Tuning a minibinder against ribosomal protein L17

The target is bacterial 50S ribosomal protein L17: MRHRNTKAILNRPADQRKALVRNLLTNLFEHGTIKTTEAKAKAAAREAEKLITRIKGREEAHNAIRDLKQVIFTEKASKNALAYADKSTKTSGFTRVTKLGFRAGDNSLLVQVELIQD

The starting binder, 92 residues long, is: QEIDEEDYDEMDLNLLFALLDNPFERGAGSEEGKRLLRKFKRLQKRMQRKVKRVKDPEERQRLIYQYIKLLNAIYKALRNGDDEKLEELLNQ

Here is the predicted structure of the unmutated complex.
Amino acid sequence: MRHRNTKAILNRPADQRKALVRNLLTNLFEHGTIKTTEAKAKAAAREAEKLITRIKGREEAHNAIRDLKQVIFTEKASKNALAYADKSTKTSGFTRVTKLGFRAGDNSLLVQVELIQD
Amino acid sequence: QEIDEEDYDEMDLNLLFALLDNPFERGAGSEEGKRLLRKFKRLQKRMQRKVKRVKDPEERQRLIYQYIKLLNAIYKALRNGDDEKLEELLNQ
């Protein structure tokens, strides 16, 4: 078995968006909440919901781990996501998106995403 | 059930331990559940020690792969409620 070279050139817009969403999810699962702009919040919530649903539905443990590693950077966030998925009895609606108001400087809408606790 | 031979590492093993800790800890409300949790924790520590001792990267990856297969079987036995299979696997 050999190591794959996982370094990639992160210069394309799609790669930048993927990395941004992965950072948001990592922060969401590390802290339980994130504050960001509306577009980013909706993307992060969508991806968090997809991840939790996939983990809960996996019969094979290694597939759940593989799903996690595609979208989360840290072991801490990964463990928190696994714990959340195991504890939650919900089948959907794992996140709450709350508008917090506009930032003074640029009129961007500040939005909070949080994991709903059972 | 088929586990592809991919480049697995110690982080994969650690995440699988974390995934399995949750159901074992949930079951530890009973004396039987506590016994099973202790067996799993001993197995986990043994696996971690053995992986640390292997110096050759290819042998280490092969060992990790073997442990991932065993842990996946344990996970499946837990989900299926197959207590007899679970005991058999924990005794390996």
């Amino acid at each position: 078995m050999r190591h794959r070279n996982t370094k990639a050139i992160l210069n394309r817009p799609a790669d930048q968006r993927k990395a941004l969403v992965r950072n948001l999810l990592t922060n969401l699962f590390e802290h339980g909440t994130i504050k960001t702009t509306e577009a980013k919040a909706k993307a992060a919530a969508r991806e968090a919901e997809k991840l939790i649903t996939r983990i809960k539905g996996r019969e094979e443990a290694h597939n759940a781990i593989r799903d996690l590693k595609q979208v989360i950077f840290t072991e801490k966030a990964s463990k928190n996501a696994l714990a959340y998925a195991d504890k939650s009895t919900k089948t959907s609606g794992f996140t709450r998106v709350t508008k917090l108001g506009f930032r003074a400087g640029d009129n961007s809408l500040l939005v909070q995403v949080e994991l709903i606790q059972d | 059930q088929e586990i592809d031979e991919e480049d697995y590492d110690e982080m994969d093993l650690n995440l699988l331990f974390a995934l399995l800790d949750n159901p074992f800890e949930r079951g530890a409300g009973s004396e039987e559940g506590k016994r099973l949790l202790r067996k799993f924790k001993r197995l986990q520590k043994r696996m971690q020690r053995k992986v640390k001792r292997v110096k050759d990267p290819e042998e280490r990856q092969r060992l990790i792969y073997q442990y991932i297969k065993l842990l996946n079987a344990i996970y499946k036995a837990l989900r299926n409620g197959d207590d007899e299979k679970l005991e058999e696997l924990l005794n390996q």

The site runs from target Arg58 to Asp86, a mostly helical stretch where nonpolar Ala61, Ile65 and Leu82 sit among charged residues. The binder meets it with its opening loop, first helix and third helix. All structures and binding effects here come from computer models, not measurements.

Each mutant is built on, and compared with, the best design so far, the incumbent. Substitutions are in the binder, and the partners they touch belong to the target.

Q: Ile3, in the opening loop, rests on His62, while third-helix Arg79 grazes Lys56, Arg58 and Glu59. Do threonine in place of Ile3 and glutamate in place of Arg79 raise binding?

A: They don't; predicted binding falls. The mutant has no reliable docked position, so contacts cannot explain why.

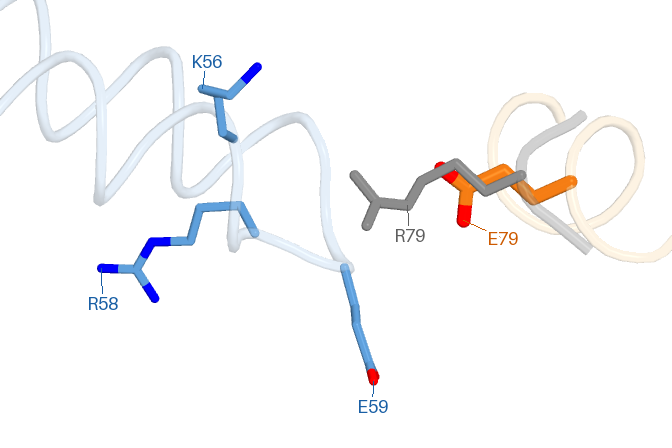
Glutamate in place of Arg79 near target Lys56, Arg58 and Glu59, with the old side chain gray, the new one orange and target residues blue. The close-ups each come from a single predicted structure, whose polar contacts are dashed; a bond that most other predictions lack is treated as absent in the text.

Q: Asn22, in the first helix, lies against Asp86. Would phenylalanine in place of Asn22 be a step backward?

A: No, a predicted step forward, and it joins the incumbent. The ring keeps Asp86 and adds Leu82 and Ala83, probably covering nonpolar surface that asparagine left open. Elsewhere, binder Tyr8 and Asn14 gain hydrogen bonds to Arg66 and Glu75.

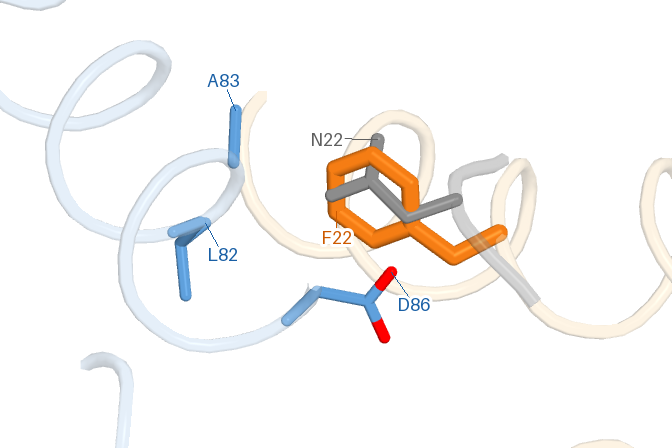
Phenylalanine in place of Asn22, with target Leu82, Ala83 and Asp86.

Q: First-helix Leu15 touches Ile65, Ser78 and Leu82, and Phe22 covers Leu82, Ala83 and Asp86. How do isoleucine in place of Leu15 and asparagine in place of Phe22 affect affinity?

A: Computed affinity decreases sharply. Ile15 keeps only Ser78, Asn22 only Asp86, and several polar links vanish elsewhere. Uncovering Leu82 is a plausible cost, though the substitutions are not separated.

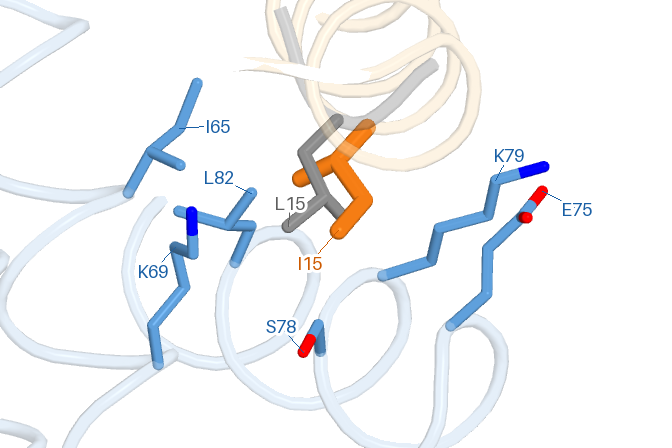
Isoleucine in place of Leu15, with target Ile65, Ser78 and Leu82.

Q: Loop residue Asp9 forms a salt bridge with Lys69, and first-helix Met11 leans on Thr74 and Glu75. Could you tell me whether isoleucine in place of Asp9 and asparagine in place of Met11 improve affinity?

A: No, predicted affinity drops steeply, and the binder's placement becomes uncertain. Losing the charge pair, the long nonpolar side chain or both could be responsible.

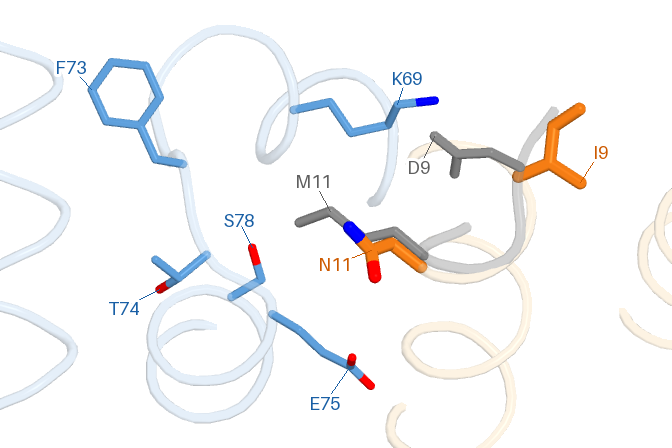
Isoleucine in place of Asp9 and asparagine in place of Met11, with target Lys69, Thr74 and Glu75.

Q: First-helix Leu19 sits against Ala61 and Leu82, and third-helix Tyr75 also touches Ala61. Before I order phenylalanine in place of both Leu19 and Tyr75, does that hurt binding?

A: Yes, modelled binding suffers. Both rings keep the old partners and Phe75 adds Glu59, but binder Leu15 loses Leu82 and binder Asn14 its bond to Glu75. Extra bulk may shift the first helix.

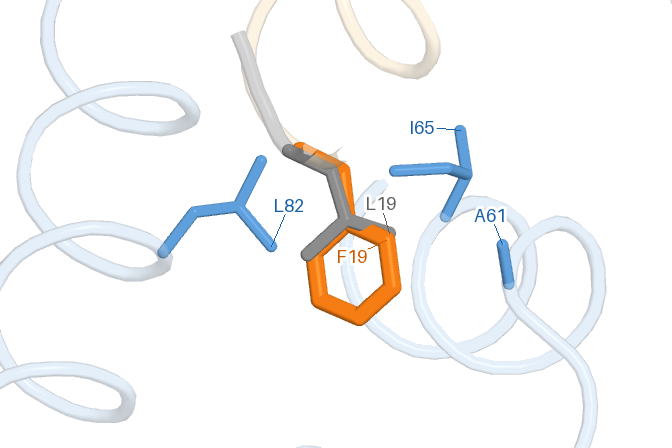
Phenylalanine in place of Leu19, with target Ala61, Ile65 and Leu82.

Q: First-helix Arg26 and third-helix Lys76 form salt bridges with Asp86 and Glu60, respectively. In your view, do asparagine in place of Arg26 and histidine in place of Lys76 make the binder stick better?

A: No, binding is predicted to be worse. Asn26 hardly reaches Asp86, and His76 offers Glu60 only a hydrogen bond. Short, largely neutral side chains probably suit these acids less well.

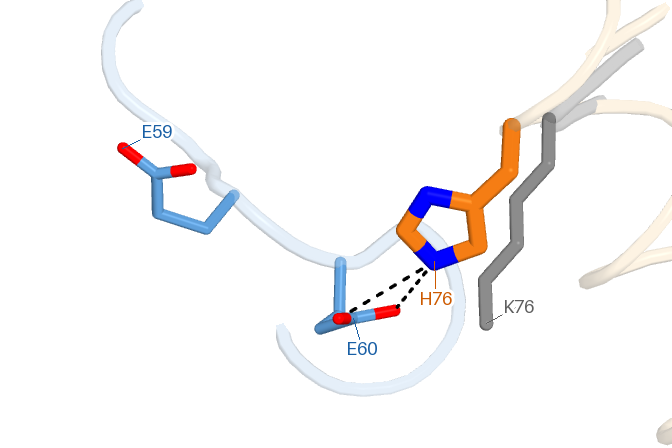
Histidine in place of Lys76, with target Glu59 and Glu60.

Q: Met11 lies along Thr74 and Glu75, and Arg26 pairs with Asp86. Do glutamine in place of Met11 and aspartate in place of Arg26 raise binding?

A: They don't; predicted binding is much lower. Gln11 only brushes the target, and Asp26 puts a negative charge beside Asp86. Looser packing and repulsion may both contribute.

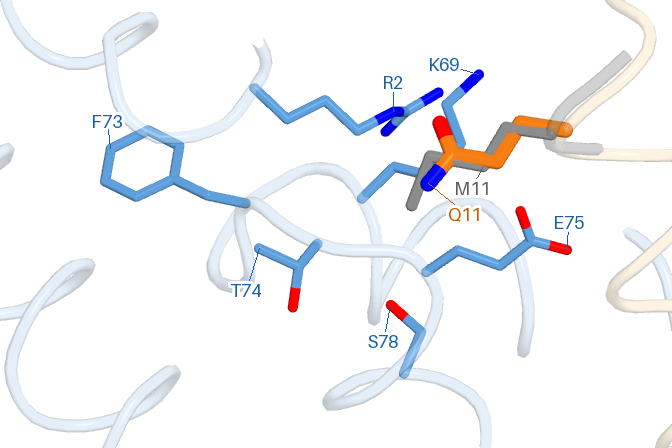
Glutamine in place of Met11, with target Lys69, Thr74 and Glu75.

Q: Loop residue Asp4 has no lasting partner, while Leu15 touches Ile65, Ser78 and Leu82. Would arginine in place of Asp4 and isoleucine in place of Leu15 set the binder back?

A: No, the model sees a step forward, and both enter the incumbent. Arg4 finds no stable partner, and Ile15 trades Leu82 for Glu75. Binder Asp7 gains a backbone hydrogen bond to Lys69, while Asp9 loses its salt bridge. These contacts don't clearly explain the gain, but isoleucine is evidently acceptable here with Phe22 present.

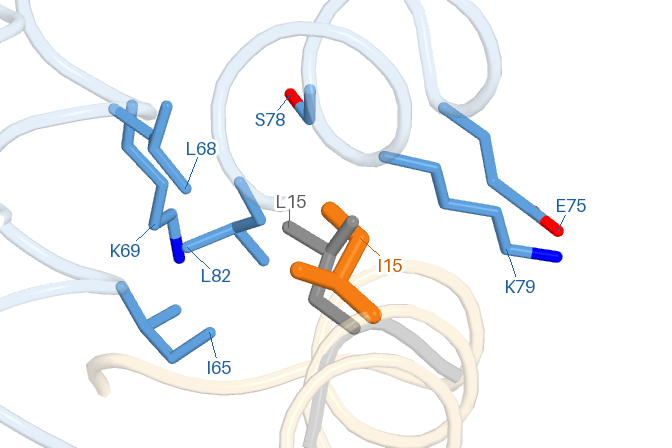
Isoleucine in place of Leu15, with target Ile65, Glu75, Ser78 and Leu82.

Q: Leu19 still rests on Ala61 and Leu82. What does phenylalanine in place of Leu19, on its own, do to affinity?

A: Predicted affinity decreases greatly. The ring keeps both partners and adds Ala64, so touching more is not necessarily better. It is probably too broad and rigid for this space.

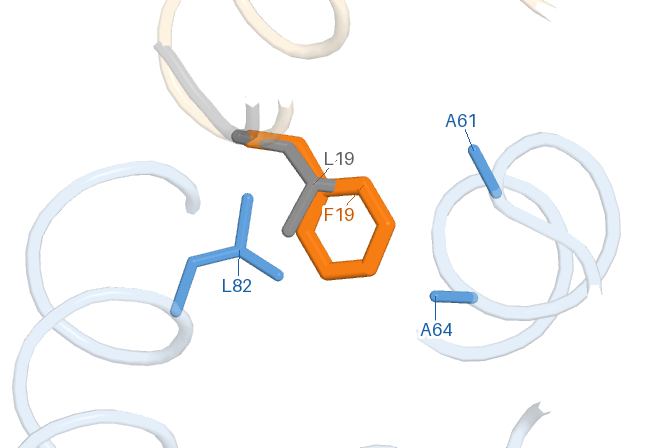
Phenylalanine in place of Leu19, with target Ala61, Ala64 and Leu82.

Q: In the loop, Asp7 makes a backbone hydrogen bond to Lys69, and Tyr8 skims His62, Ile65, Arg66 and Lys69. Might glutamate in place of Asp7 and phenylalanine in place of Tyr8 improve affinity?

A: Yes, computed affinity improves greatly, and both are kept. Glu7 forms a salt bridge with Arg66, and Phe8 settles against all four residues the tyrosine skimmed. Binder Gln1 and Glu2 gain backbone hydrogen bonds to Arg66, though Lys76 lets go of Glu60. A longer acid and a less polar ring may together seat the loop.

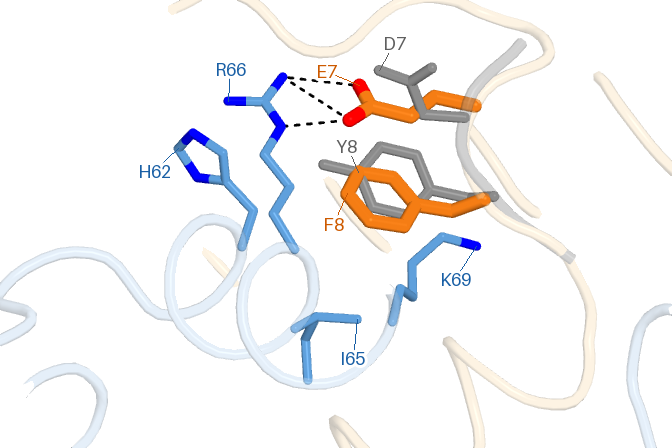
Glutamate in place of Asp7 and phenylalanine in place of Tyr8, with target His62, Ile65, Arg66 and Lys69.

Q: Ile15 contacts Ile65, Glu75 and Ser78, and Tyr75 rests on Ala61. Before I order serine in place of both Ile15 and Tyr75, will binding suffer?

A: Yes, badly, by prediction, and no dependable binding arrangement emerges. Small polar serines likely leave gaps over the target's nonpolar surface.

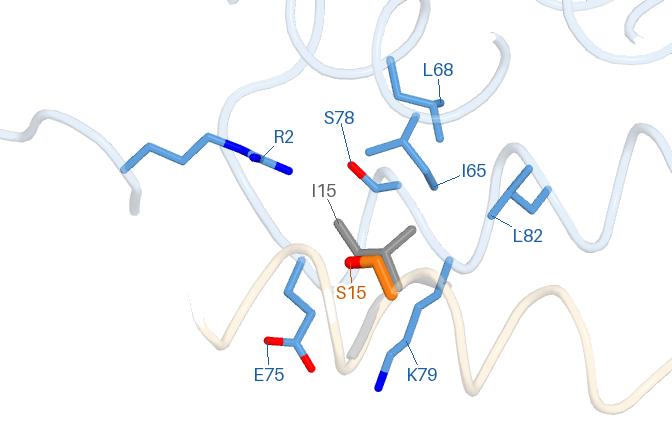
Serine in place of Ile15, laid onto the incumbent's pose, with target Ile65, Glu75 and Ser78.

Q: The backbone of Gln1, at the loop's tip, hydrogen-bonds to His62 and Arg66, while Phe22 covers Leu82, Ala83 and Asp86. Do glutamate in place of Gln1 and glutamine in place of Phe22 make the binder stick better?

A: No, expected binding is worse. Glu1 keeps the backbone bonds. Gln22 touches Asp86 and hydrogen-bonds to the backbone of Leu82, but gives up the nonpolar cover, the likelier cost.

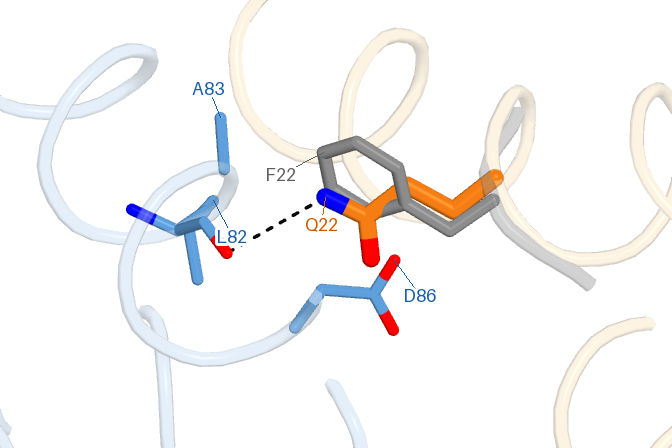
Glutamine in place of Phe22, with target Leu82, Ala83 and Asp86.

Q: First-helix Asp12 touches Ile65 and forms a salt bridge with Lys69, and third-helix Asn72 hydrogen-bonds to His62. Do glycine in place of Asp12 and aspartate in place of Asn72 raise binding?

A: They don't; predicted binding plunges, and the model cannot place the binder with confidence. Glycine removes the charge and may loosen the helix, while aspartate lacks asparagine's hydrogen-bond donor. Either could matter.

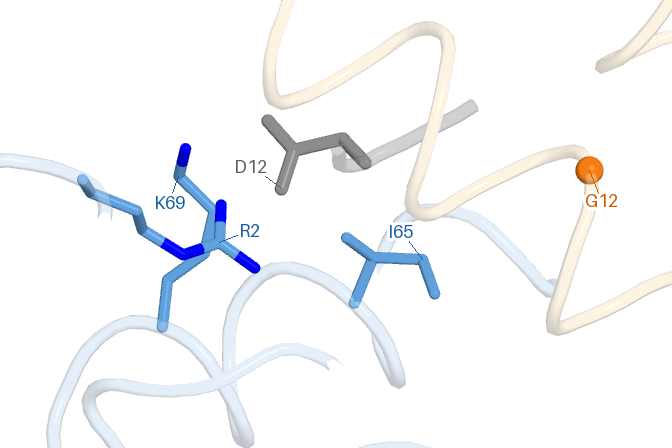
Glycine in place of Asp12, laid onto the incumbent's pose, with target Ile65 and Lys69.

Q: Gln1 holds His62 and Arg66 through its backbone, and Glu7 pairs with Arg66. Would serine in place of Gln1 and alanine in place of Glu7 be a step backward?

A: Yes, modelled binding worsens greatly. Both new residues make only faint contact, binder Glu2 loses Arg66, and binder Phe8 leaves Ile65 and Arg66. The loop appears to slip, perhaps for want of the salt bridge.

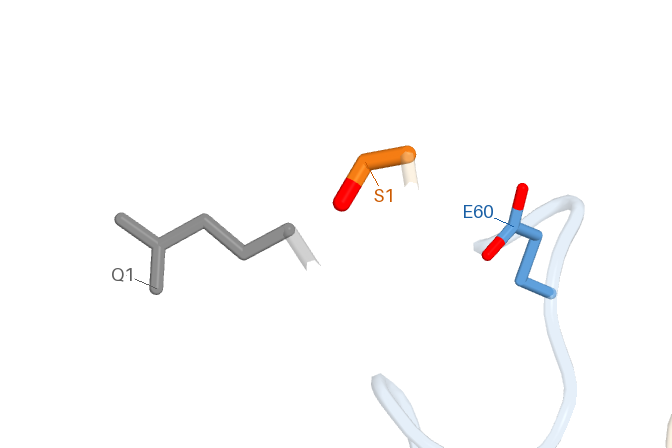
Serine in place of Gln1 near target Glu60, with the old binder laid onto the new pose.

Q: Leu19 lies against Ala61 and Leu82. How does methionine in place of Leu19 affect affinity?

A: There is no discernible predicted effect, so leucine stays. Methionine reaches Ala61, Ala64 and Leu82, as phenylalanine did, but its slim, flexible chain presumably fits without crowding.

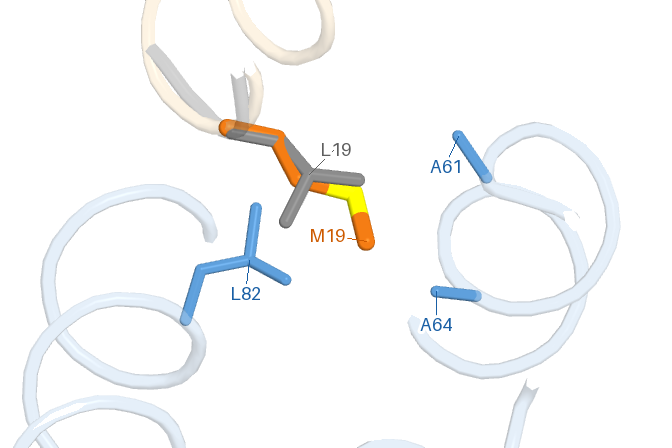
Methionine in place of Leu19, with target Ala61, Ala64 and Leu82.

Q: Gln1 bonds to His62 and Arg66 through its backbone. Can you tell me whether glycine in place of Gln1 improves affinity?

A: No, computed affinity is steady, and the incumbent stands. Glycine keeps those bonds, so the side chain seems dispensable. That points toward losing Glu7 as the main cost in the serine and alanine mutant, though serine was never tried alone.

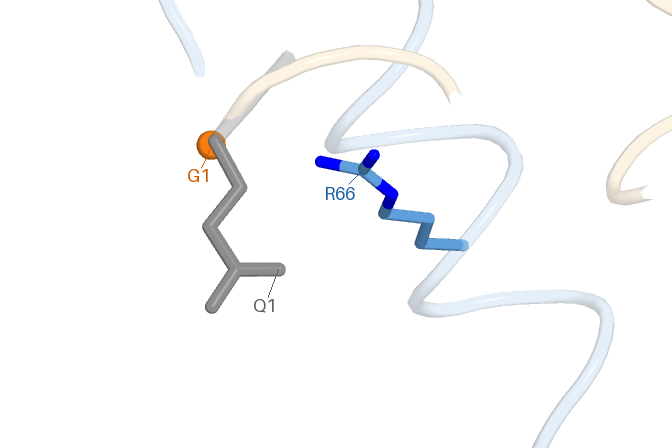
Glycine in place of Gln1, with target Arg66.

The best design overall carries Arg4, Glu7, Phe8, Ile15 and Phe22. It has a confidently modelled interface and is predicted to bind far better than the start: QEIREEEFDEMDLNILFALLDFPFERGAGSEEGKRLLRKFKRLQKRMQRKVKRVKDPEERQRLIYQYIKLLNAIYKALRNGDDEKLEELLNQ

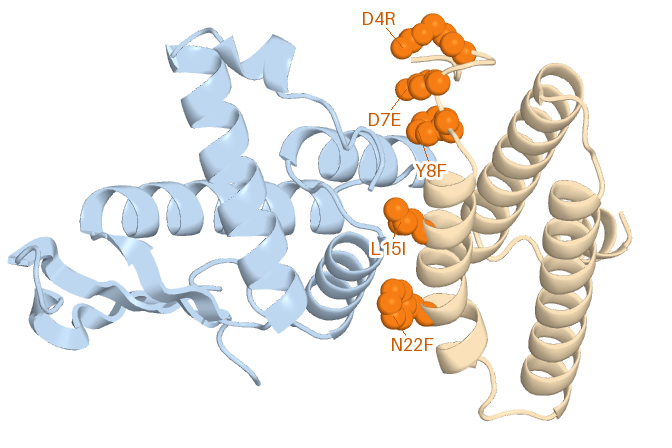
The final complex, with the target pale blue, the binder pale orange and side chains that differ from the start as orange spheres.

The predictions favor a nonpolar strip on the binder: phenylalanine at 8 against target His62 and Ile65, isoleucine or leucine at 15, leucine or methionine at 19 between target Ala61 and Leu82, and phenylalanine at 22 over target Leu82 and Ala83. Around it they favor complementary charges, with binder Glu7, Asp12 and Arg26 facing target Arg66, Lys69 and Asp86. Binder Met11, Asn72 and Tyr75 look worth keeping, though each was only changed in a pair. The case for Arg4 is unclear, since it ends up near the like charge of target Arg66.

The predictions argue against a ring at binder position 19 and, with less certainty, against polar side chains at 11, 15 or 22, an acid facing target Asp86, or stripping the acids from 7 and 12.